Fitting a minibinder to an archaeal cofactor biosynthesis domain

A binder at this site must cover exposed methionine and phenylalanine side chains, accommodate glycine-rich loops and face charges of both signs nearby. The target is a dinitrogenase iron-molybdenum cofactor biosynthesis domain-containing protein from a Candidatus Bathyarchaeota archaeon, and the binder is a helical protein of 92 residues. All structures and effects described here are computational predictions about the interface, not measurements.

Target sequence: MAEKPFKRIVIPVLNDAGMNSQVSEHFGRAPYFAVVDINREGTVAKFQMVPNRSEHFGGFGKPPEKIMELNPDAVVTYGMGPRALSMFQSFRIAVLKTVASTVGEVVEAYKRNELEELTEGCREARHL

Starting binder: HSPEEDEEFYYVLGMPVRYLLKQYLEKGEPEEPVFAPLGRLVSALGELFPKGDAAELFEKMKEIMRRGKAEGKSVDATFEELEAALMEYLSQ

The predicted pose of the binder on its target:
Amino acid sequence: MAEKPFKRIVIPVLNDAGMNSQVSEHFGRAPYFAVVDINREGTVAKFQMVPNRSEHFGGFGKPPEKIMELNPDAVVTYGMGPRALSMFQSFRIAVLKTVASTVGEVVEAYKRNELEELTEGCREARHL
Amino acid sequence: HSPEEDEEFYYVLGMPVRYLLKQYLEKGEPEEPVFAPLGRLVSALGELFPKGDAAELFEKMKEIMRRGKAEGKSVDATFEELEAALMEYLSQ
Repeated sequence: MAEKPFKRIVIPVLNDAGMNSQVSEHFGRAPYFAVVDINREGTVAKFQMVPNRSEHFGGFGKPPEKIMELNPDAVVTYGMGPRALSMFQSFRIAVLKTVASTVGEVVEAYKRNELEELTEGCREARHL
Repeated sequence: HSPEEDEEFYYVLGMPVRYLLKQYLEKGEPEEPVFAPLGRLVSALGELFPKGDAAELFEKMKEIMRRGKAEGKSVDATFEELEAALMEYLSQ
């Protein structure tokens, strides 16, 4: 059994400018996603731009199950509310915090292991 | 909670639910690889919304999906039923 040769990260972005695409504050409202495959050496093995074609019809809308089909290891954000974070965690998708402005800057930060993983467990657990 | 947080939450919740439904109805995945991650998602909902009965929700969602498969329903039609069940749970 071969281990996955790369990590796949999904970055919500405001525009379709490749590595210069600007990181979005919002995952669901981002018009595009940058999908970056980074190998063990820290080199970008694959890069793709995916338009976010979700539509809001009330309720849940048409969420982009395509993102789940890509089987990402992580998503990137400036910050995420605890309820949305819990949903990503329940699906074993890591949430990485960034302060970078562009996809290229996120990739460089990732290579340097500078992206903090957000976890529900970073705060004290409450037990009954 | 803010309107922006609610909207993002519903989006992020619906994304895996619709994905698992598609695997079950269209891709023919067996129940185990579909219902196991669904169960984890519903368990997380139970922690966020403890007034509701998360175990009852999970059983109801499994029944909806099984019925959808048995009756040859589309992903969209079955997802509407799952959405209704989720919204009922979340309104508690």

Every mutation is in the binder. Each design is made from, and compared with, the parent sequence, meaning the best one so far.

Q: Is Leu13→Asp/Phe49→Leu worth making?

A: Probably not; binding is predicted to fall sharply. In the parent sequence, Leu13 in helix 1 touches target Phe60 and Met87, while Phe49, in a loop, rests against target Arg83. The variant has no reliably modelled placement. A charge between hydrophobic side chains is a plausible cause, but the two mutations cannot be judged separately.

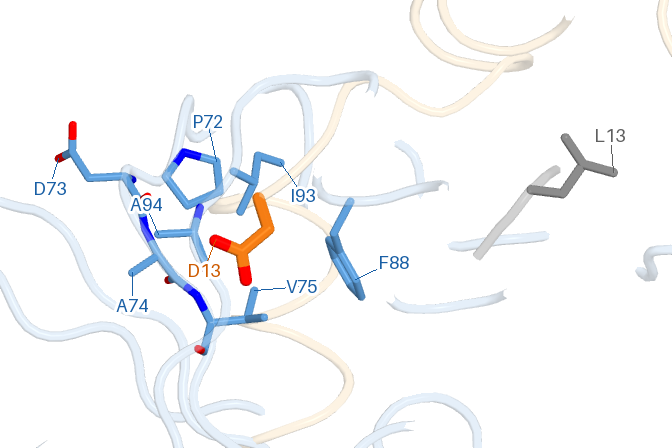
Leu13→Asp, overlaid on the parent's pose near target Phe88, Ile93 and Ala94, with the old side chain gray, the new one orange and target residues blue. Here and below, any dashes link polar atoms that lie close in one sampled model; only those that persist from model to model count as bonds in the text.

Q: Is Phe9→Tyr predicted to strengthen or weaken binding?

A: It is predicted to weaken it greatly. Phe9, in helix 1, lies against target Arg83 and Met87, and with tyrosine the binder's position becomes uncertain. The only addition is a hydroxyl, which may lack room or a hydrogen-bonding partner.

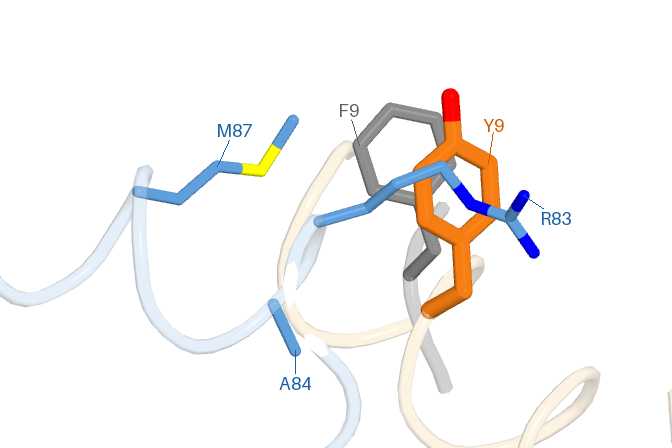
Phe9→Tyr with target Arg83, Ala84 and Met87.

Q: Describe the change in predicted affinity from Tyr10→Lys.

A: Predicted affinity rises, and this design becomes the parent sequence. Both side chains reach from helix 1 to target Phe60, so that contact needs no aromatic ring; lysine's long hydrocarbon stem can serve. Binder His1 loses its hydrogen bond to target Arg83. These contacts do not explain the gain.

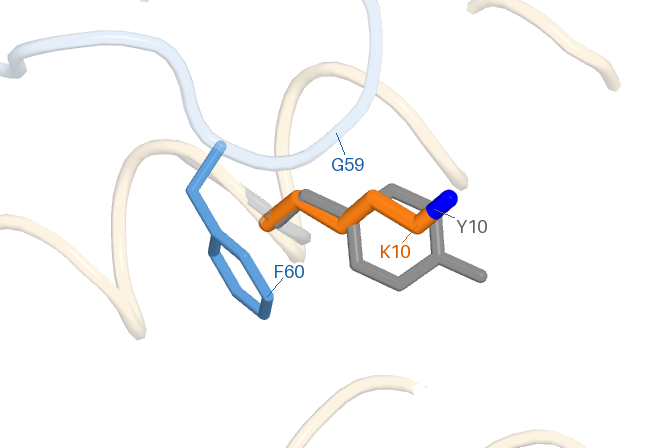
Tyr10→Lys with target Gly59 and Phe60.

Q: Characterise the effect of Glu4→Val/Leu41→Phe on binding.

A: It is strongly unfavourable in the prediction. Glu4, in helix 1, only grazes target His26, whereas Leu41, in helix 2, meets target Met87. No dependable binding arrangement emerges for the variant. A rigid ring may crowd the space that leucine fills, though the valine could also contribute.

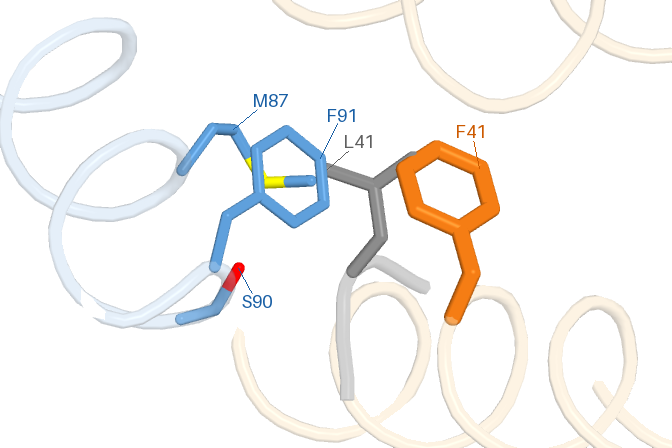
Leu41→Phe with target Met87, Ser90 and Phe91.

Q: Is Phe9→Ser likely to strengthen binding?

A: No, a large loss is predicted. Serine is too short and polar to replace a ring spanning target Arg83 and Met87, which may be why the model cannot place this binder with confidence. Shrinking the residue serves no better than adding a hydroxyl to it.

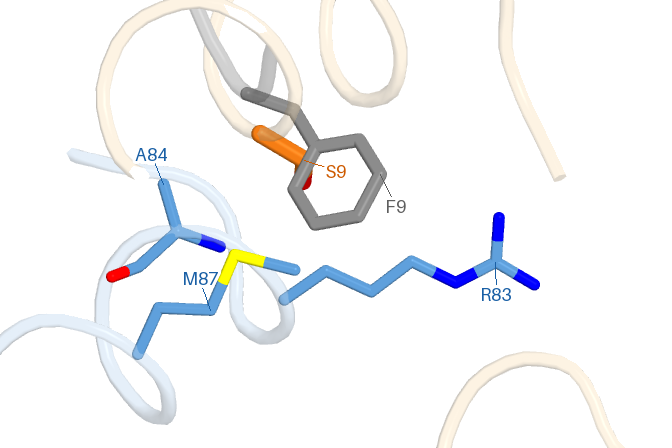
Phe9→Ser with target Arg83, Ala84 and Met87.

Q: Would Ala44→Val be worth making?

A: Not for binding; little change is expected, so the parent sequence stays. Ala44, in helix 2, brushes target Ser86, Met87 and Ser90. Valine makes firmer contact with that methionine, but binder Leu41 and Leu45 lose theirs. The larger side chain seems only to take over its neighbours' job.

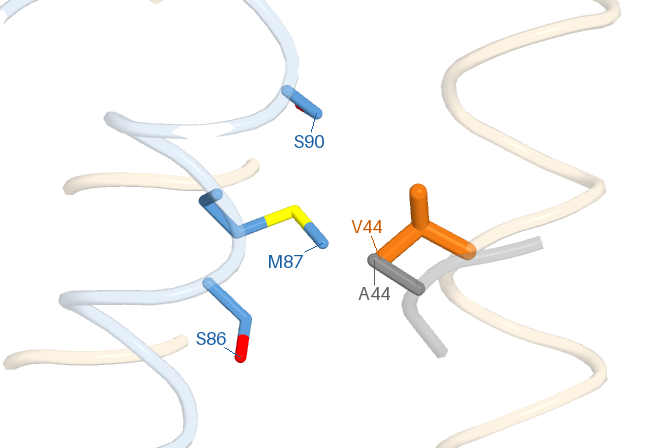
Ala44→Val with target Ser86, Met87 and Ser90.

Q: Is Leu13→Ile/Leu41→Tyr predicted to strengthen or weaken binding?

A: It is predicted to weaken it severely. Both leucines contact target Met87, Leu13 also touches target Phe60, and the variant finds no convincing fit. Isoleucine branches close to the backbone and tyrosine adds a bulky ring, so either could disturb the packing. Neither is tested alone.

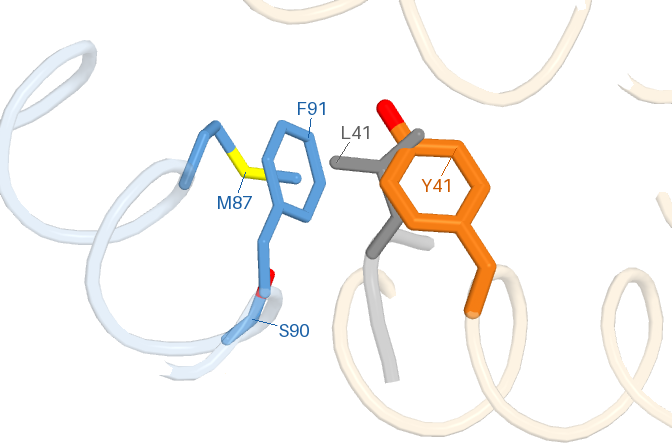
Leu41→Tyr with target Met87, Ser90 and Phe91.

Q: How does predicted affinity change with Phe9→Asn?

A: It falls steeply. Asparagine keeps the contact with target Arg83 but loses target Met87, and the binder shifts. Binder Glu8 gains hydrogen bonds to the backbone of target Phe27 and Gly28, while binder Asp6 loses its salt bridge to target Arg83. Together, the replacements at position 9 suggest a need for both phenylalanine's size and its nonpolar character.

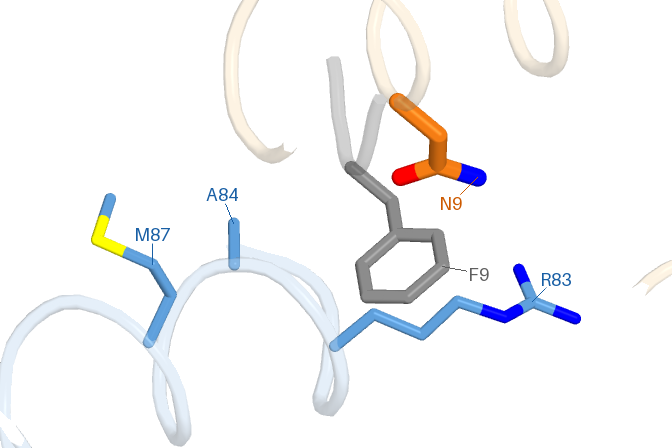
Phe9→Asn with target Arg83, Ala84 and Met87.

Q: Characterise the effect of Arg40→Asp/Asp76→Trp on binding.

A: Predicted binding suffers badly, and the variant's placement is unresolved. Arg40, in helix 2, sits near the like charge of target Arg92, so an acid might seem attractive. However, Arg40 also hydrogen-bonds to the backbone of target Ser90, and Asp76, in helix 4, forms a salt bridge with target Lys62. The replacements can reproduce neither interaction, and either loss could matter.

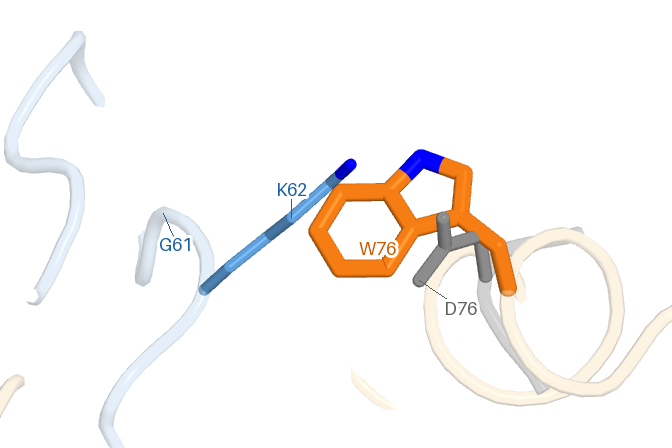
Asp76→Trp, overlaid on the parent's pose, with target Gly61 and Lys62.

Q: Is Lys22→Asn likely to strengthen binding?

A: No, it is probably neutral, and the parent sequence is kept. Lys22, in helix 1, forms salt bridges with target Glu65 and Glu69. Asparagine gives these up but still touches Glu65. The ion pairs apparently add little, perhaps because water competes well for these charges.

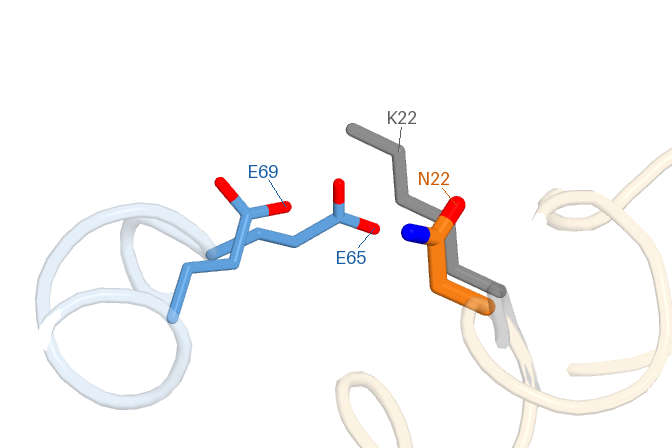
Lys22→Asn with target Glu65 and Glu69.

Q: Is Tyr11→Phe/Val75→Leu worth making?

A: Probably, yes. A gain in binding is predicted, and both mutations enter the parent sequence. Tyr11, in helix 1, sits among target Phe27, Gly28, His56, Pro63 and Pro64 and hydrogen-bonds to target Asn52. Phenylalanine gives up that bond and His56, but touches Asn52 and reaches target Phe33. In helix 4, Val75 has no lasting target contact, and leucine just skims target Glu65. A plain ring may suit the largely nonpolar pocket better, though the credit belongs to the pair.

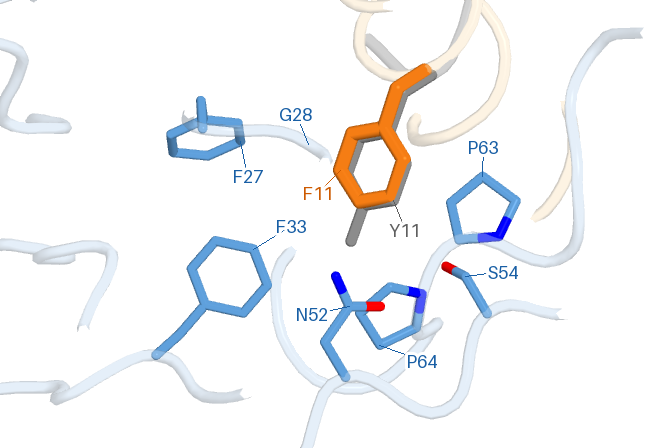
Tyr11→Phe with target Phe27, Gly28, Phe33, Asn52, Pro63 and Pro64.

Q: Is Tyr19→Val predicted to strengthen or weaken binding?

A: It is predicted to weaken it substantially. Tyr19, in helix 1, covers target Met68 and Glu69; valine keeps Met68 but trades Glu69 for Glu65. Binder Met15 also loses target Phe27, and binder Leu41 loses target Met87. Valine's smaller surface and poorer fit to helical geometry may both be costly.

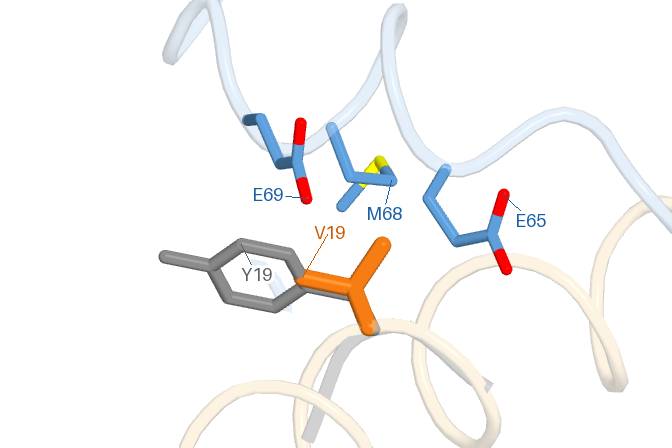
Tyr19→Val with target Glu65, Met68 and Glu69.

Q: Describe the change in predicted affinity from Pro16→Leu.

A: Predicted affinity rises, and the mutation is carried forward. Pro16, in helix 1, touches only target Phe91, whereas leucine spans target Met68, Met87 and Phe91. It probably fills this hydrophobic patch better, and it restores a backbone hydrogen-bond donor that may steady the helix. Nearby contacts rearrange, with binder Met15 gaining target Pro64 and binder Leu13 losing target Met87.

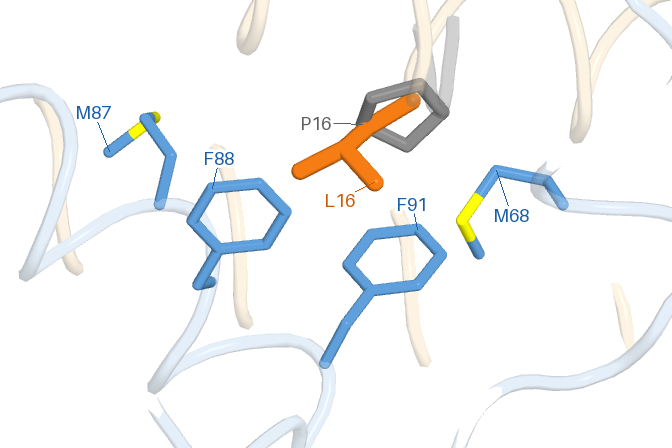
Pro16→Leu with target Met68, Met87, Phe88 and Phe91.

Q: Characterise the effect of Glu4→Leu/Gly14→Ser on binding.

A: It is neutral: predicted binding hardly moves, and neither mutation is kept. Both helix 1 positions begin with only glancing contacts. Leu4 now meets target His26 and Arg29, while Ser14 meets target Phe60 and Pro63 and hydrogen-bonds to the backbone of target Gly61. Binder Arg18, however, loses packing against target Pro63 and Glu65, so gains and losses may cancel.

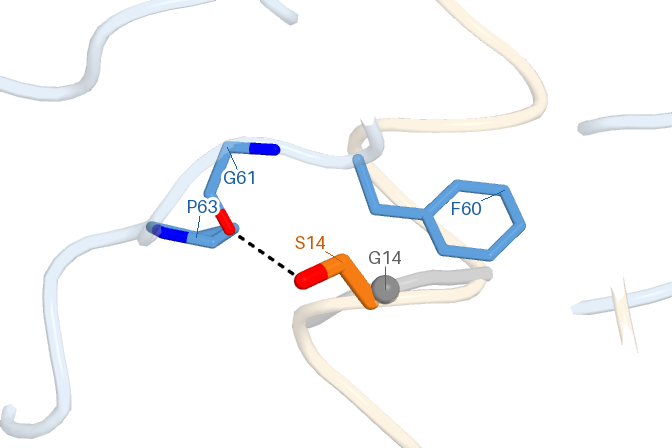
Gly14→Ser with target Phe60, Gly61 and Pro63.

Q: Is Leu16→Met/Glu47→His likely to strengthen binding?

A: No, about the same binding is predicted, so the parent sequence stands. Methionine retains leucine's contacts with target Met68, Met87 and Phe91 and adds target Phe88. In helix 2, histidine removes the like-charge pairing of Glu47 with target Glu120 but makes no stable contact. Position 16 appears to tolerate another flexible hydrophobic residue, although the paired mutations could mask each other.

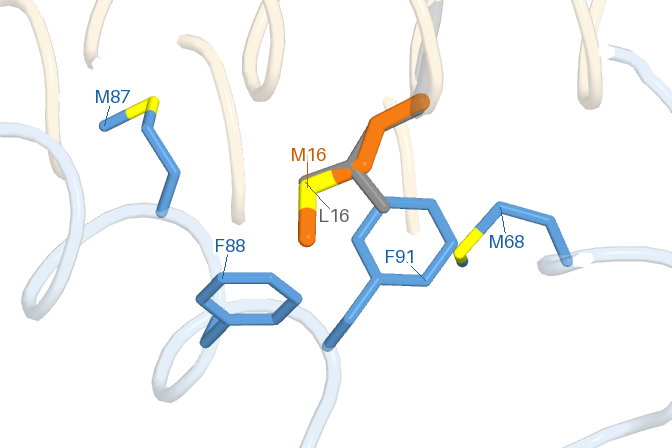
Leu16→Met with target Met68, Met87, Phe88 and Phe91.

Q: Would Gly14→Trp/Pro37→Leu be worth making?

A: Probably not; binding is predicted to fall. Both original residues make only faint contact. Trp14 now rests on target Pro63, and Leu37, in helix 2, on target Ser90 and Phe91. Yet binder His1 and Asp6 lose their interactions with target Arg83, and binder Glu7 loses packing against target Arg29. Added bulk at either position may pull the start of helix 1 away.

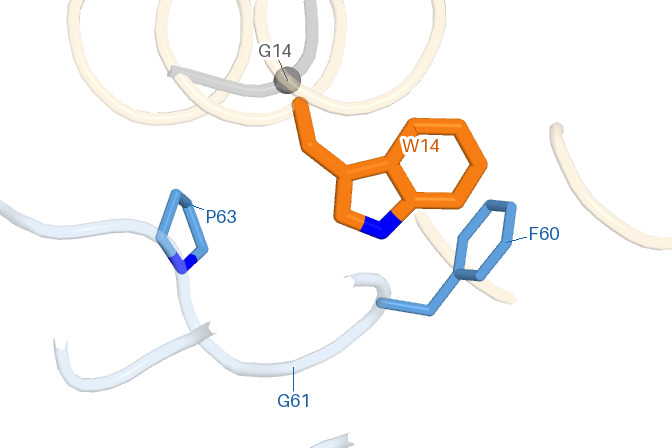
Gly14→Trp with target Phe60, Gly61 and Pro63.

Q: Is Leu45→Met predicted to strengthen or weaken binding?

A: Neither; predicted binding stays about the same, and leucine is retained. Both residues reach from helix 2 to target Met87. Their similar size and hydrophobicity probably make them interchangeable here.

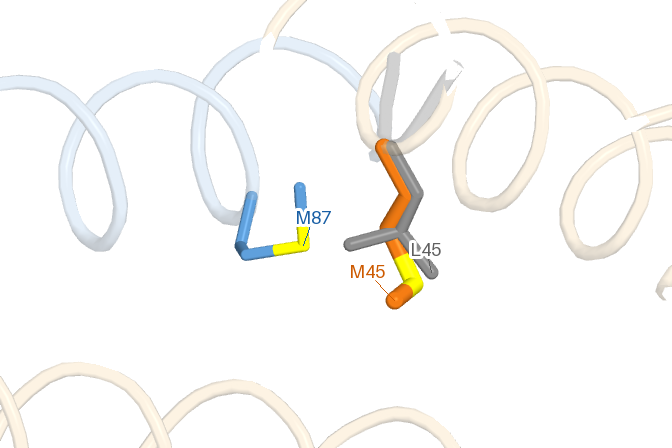
Leu45→Met with target Met87.

Q: How does predicted affinity change with Leu16→Trp?

A: It drops sharply. Tryptophan keeps target Met68 and Phe91 and reaches target Phe88 and Ile93, but loses target Met87. Binder Met15 also loses target Pro64, and binder Tyr19 loses target Phe91. A patch that accepts leucine or methionine seems unable to take a large rigid ring without displacing neighbours.

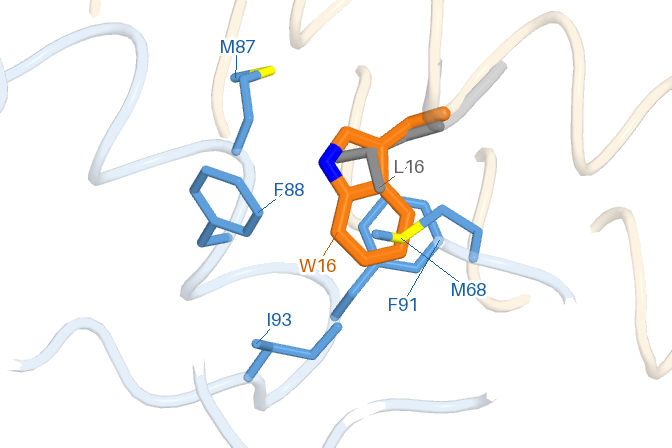
Leu16→Trp with target Met68, Met87, Phe88, Phe91 and Ile93.

Q: Characterise the effect of Met15→Tyr on binding.

A: It is unfavourable: predicted binding suffers. Met15, in helix 1, nestles among target Pro64, Ile67, Met68 and Phe88. Tyrosine swaps Pro64 for Pro63 and hydrogen-bonds to the backbone of target Leu70, but binder Phe11 loses target Pro64 and binder Leu16 loses target Met68. The new bond apparently does not repay the disturbed packing.

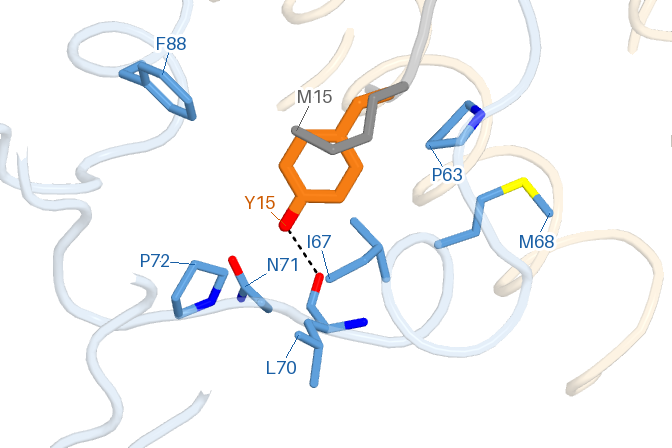
Met15→Tyr with target Pro63, Ile67, Met68, Leu70 and Phe88.

The best design overall carries Tyr10→Lys/Tyr11→Phe/Pro16→Leu/Val75→Leu. It is predicted to bind far better than the starting binder, and its interface is modelled with confidence.

Final binder: HSPEEDEEFKFVLGMLVRYLLKQYLEKGEPEEPVFAPLGRLVSALGELFPKGDAAELFEKMKEIMRRGKAEGKSLDATFEELEAALMEYLSQ

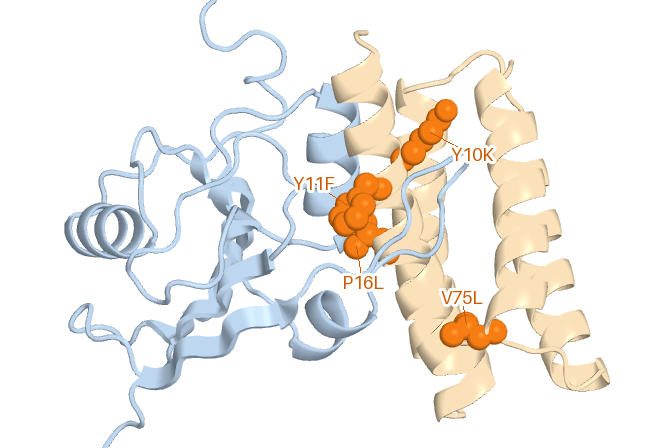
The final complex, with the target pale blue, the binder pale orange and side chains that differ from the start shown as orange spheres.

The predictions favor a closely fitted hydrophobic face on binder helix 1. Position 9 wants phenylalanine against target Arg83 and Met87. Position 11 does well with phenylalanine among target Phe27, Phe33 and Pro64, judged alongside binder Leu75. Methionine at 15 and leucine at 16 suit the patch formed by target Met68, Met87, Phe88 and Phe91, and position 19 prefers tyrosine to valine over target Met68 and Glu69. Lysine is favored over tyrosine at 10.

Binder Leu13, Leu41, Arg40 and Asp76 are prudent to keep, although the evidence comes only from paired mutations. Binder positions 22, 44 and 45 have some latitude. The predictions argue against small or polar replacements at 9, aromatic bulk at 15 or 16, and new contacts gained at the expense of the packing around them.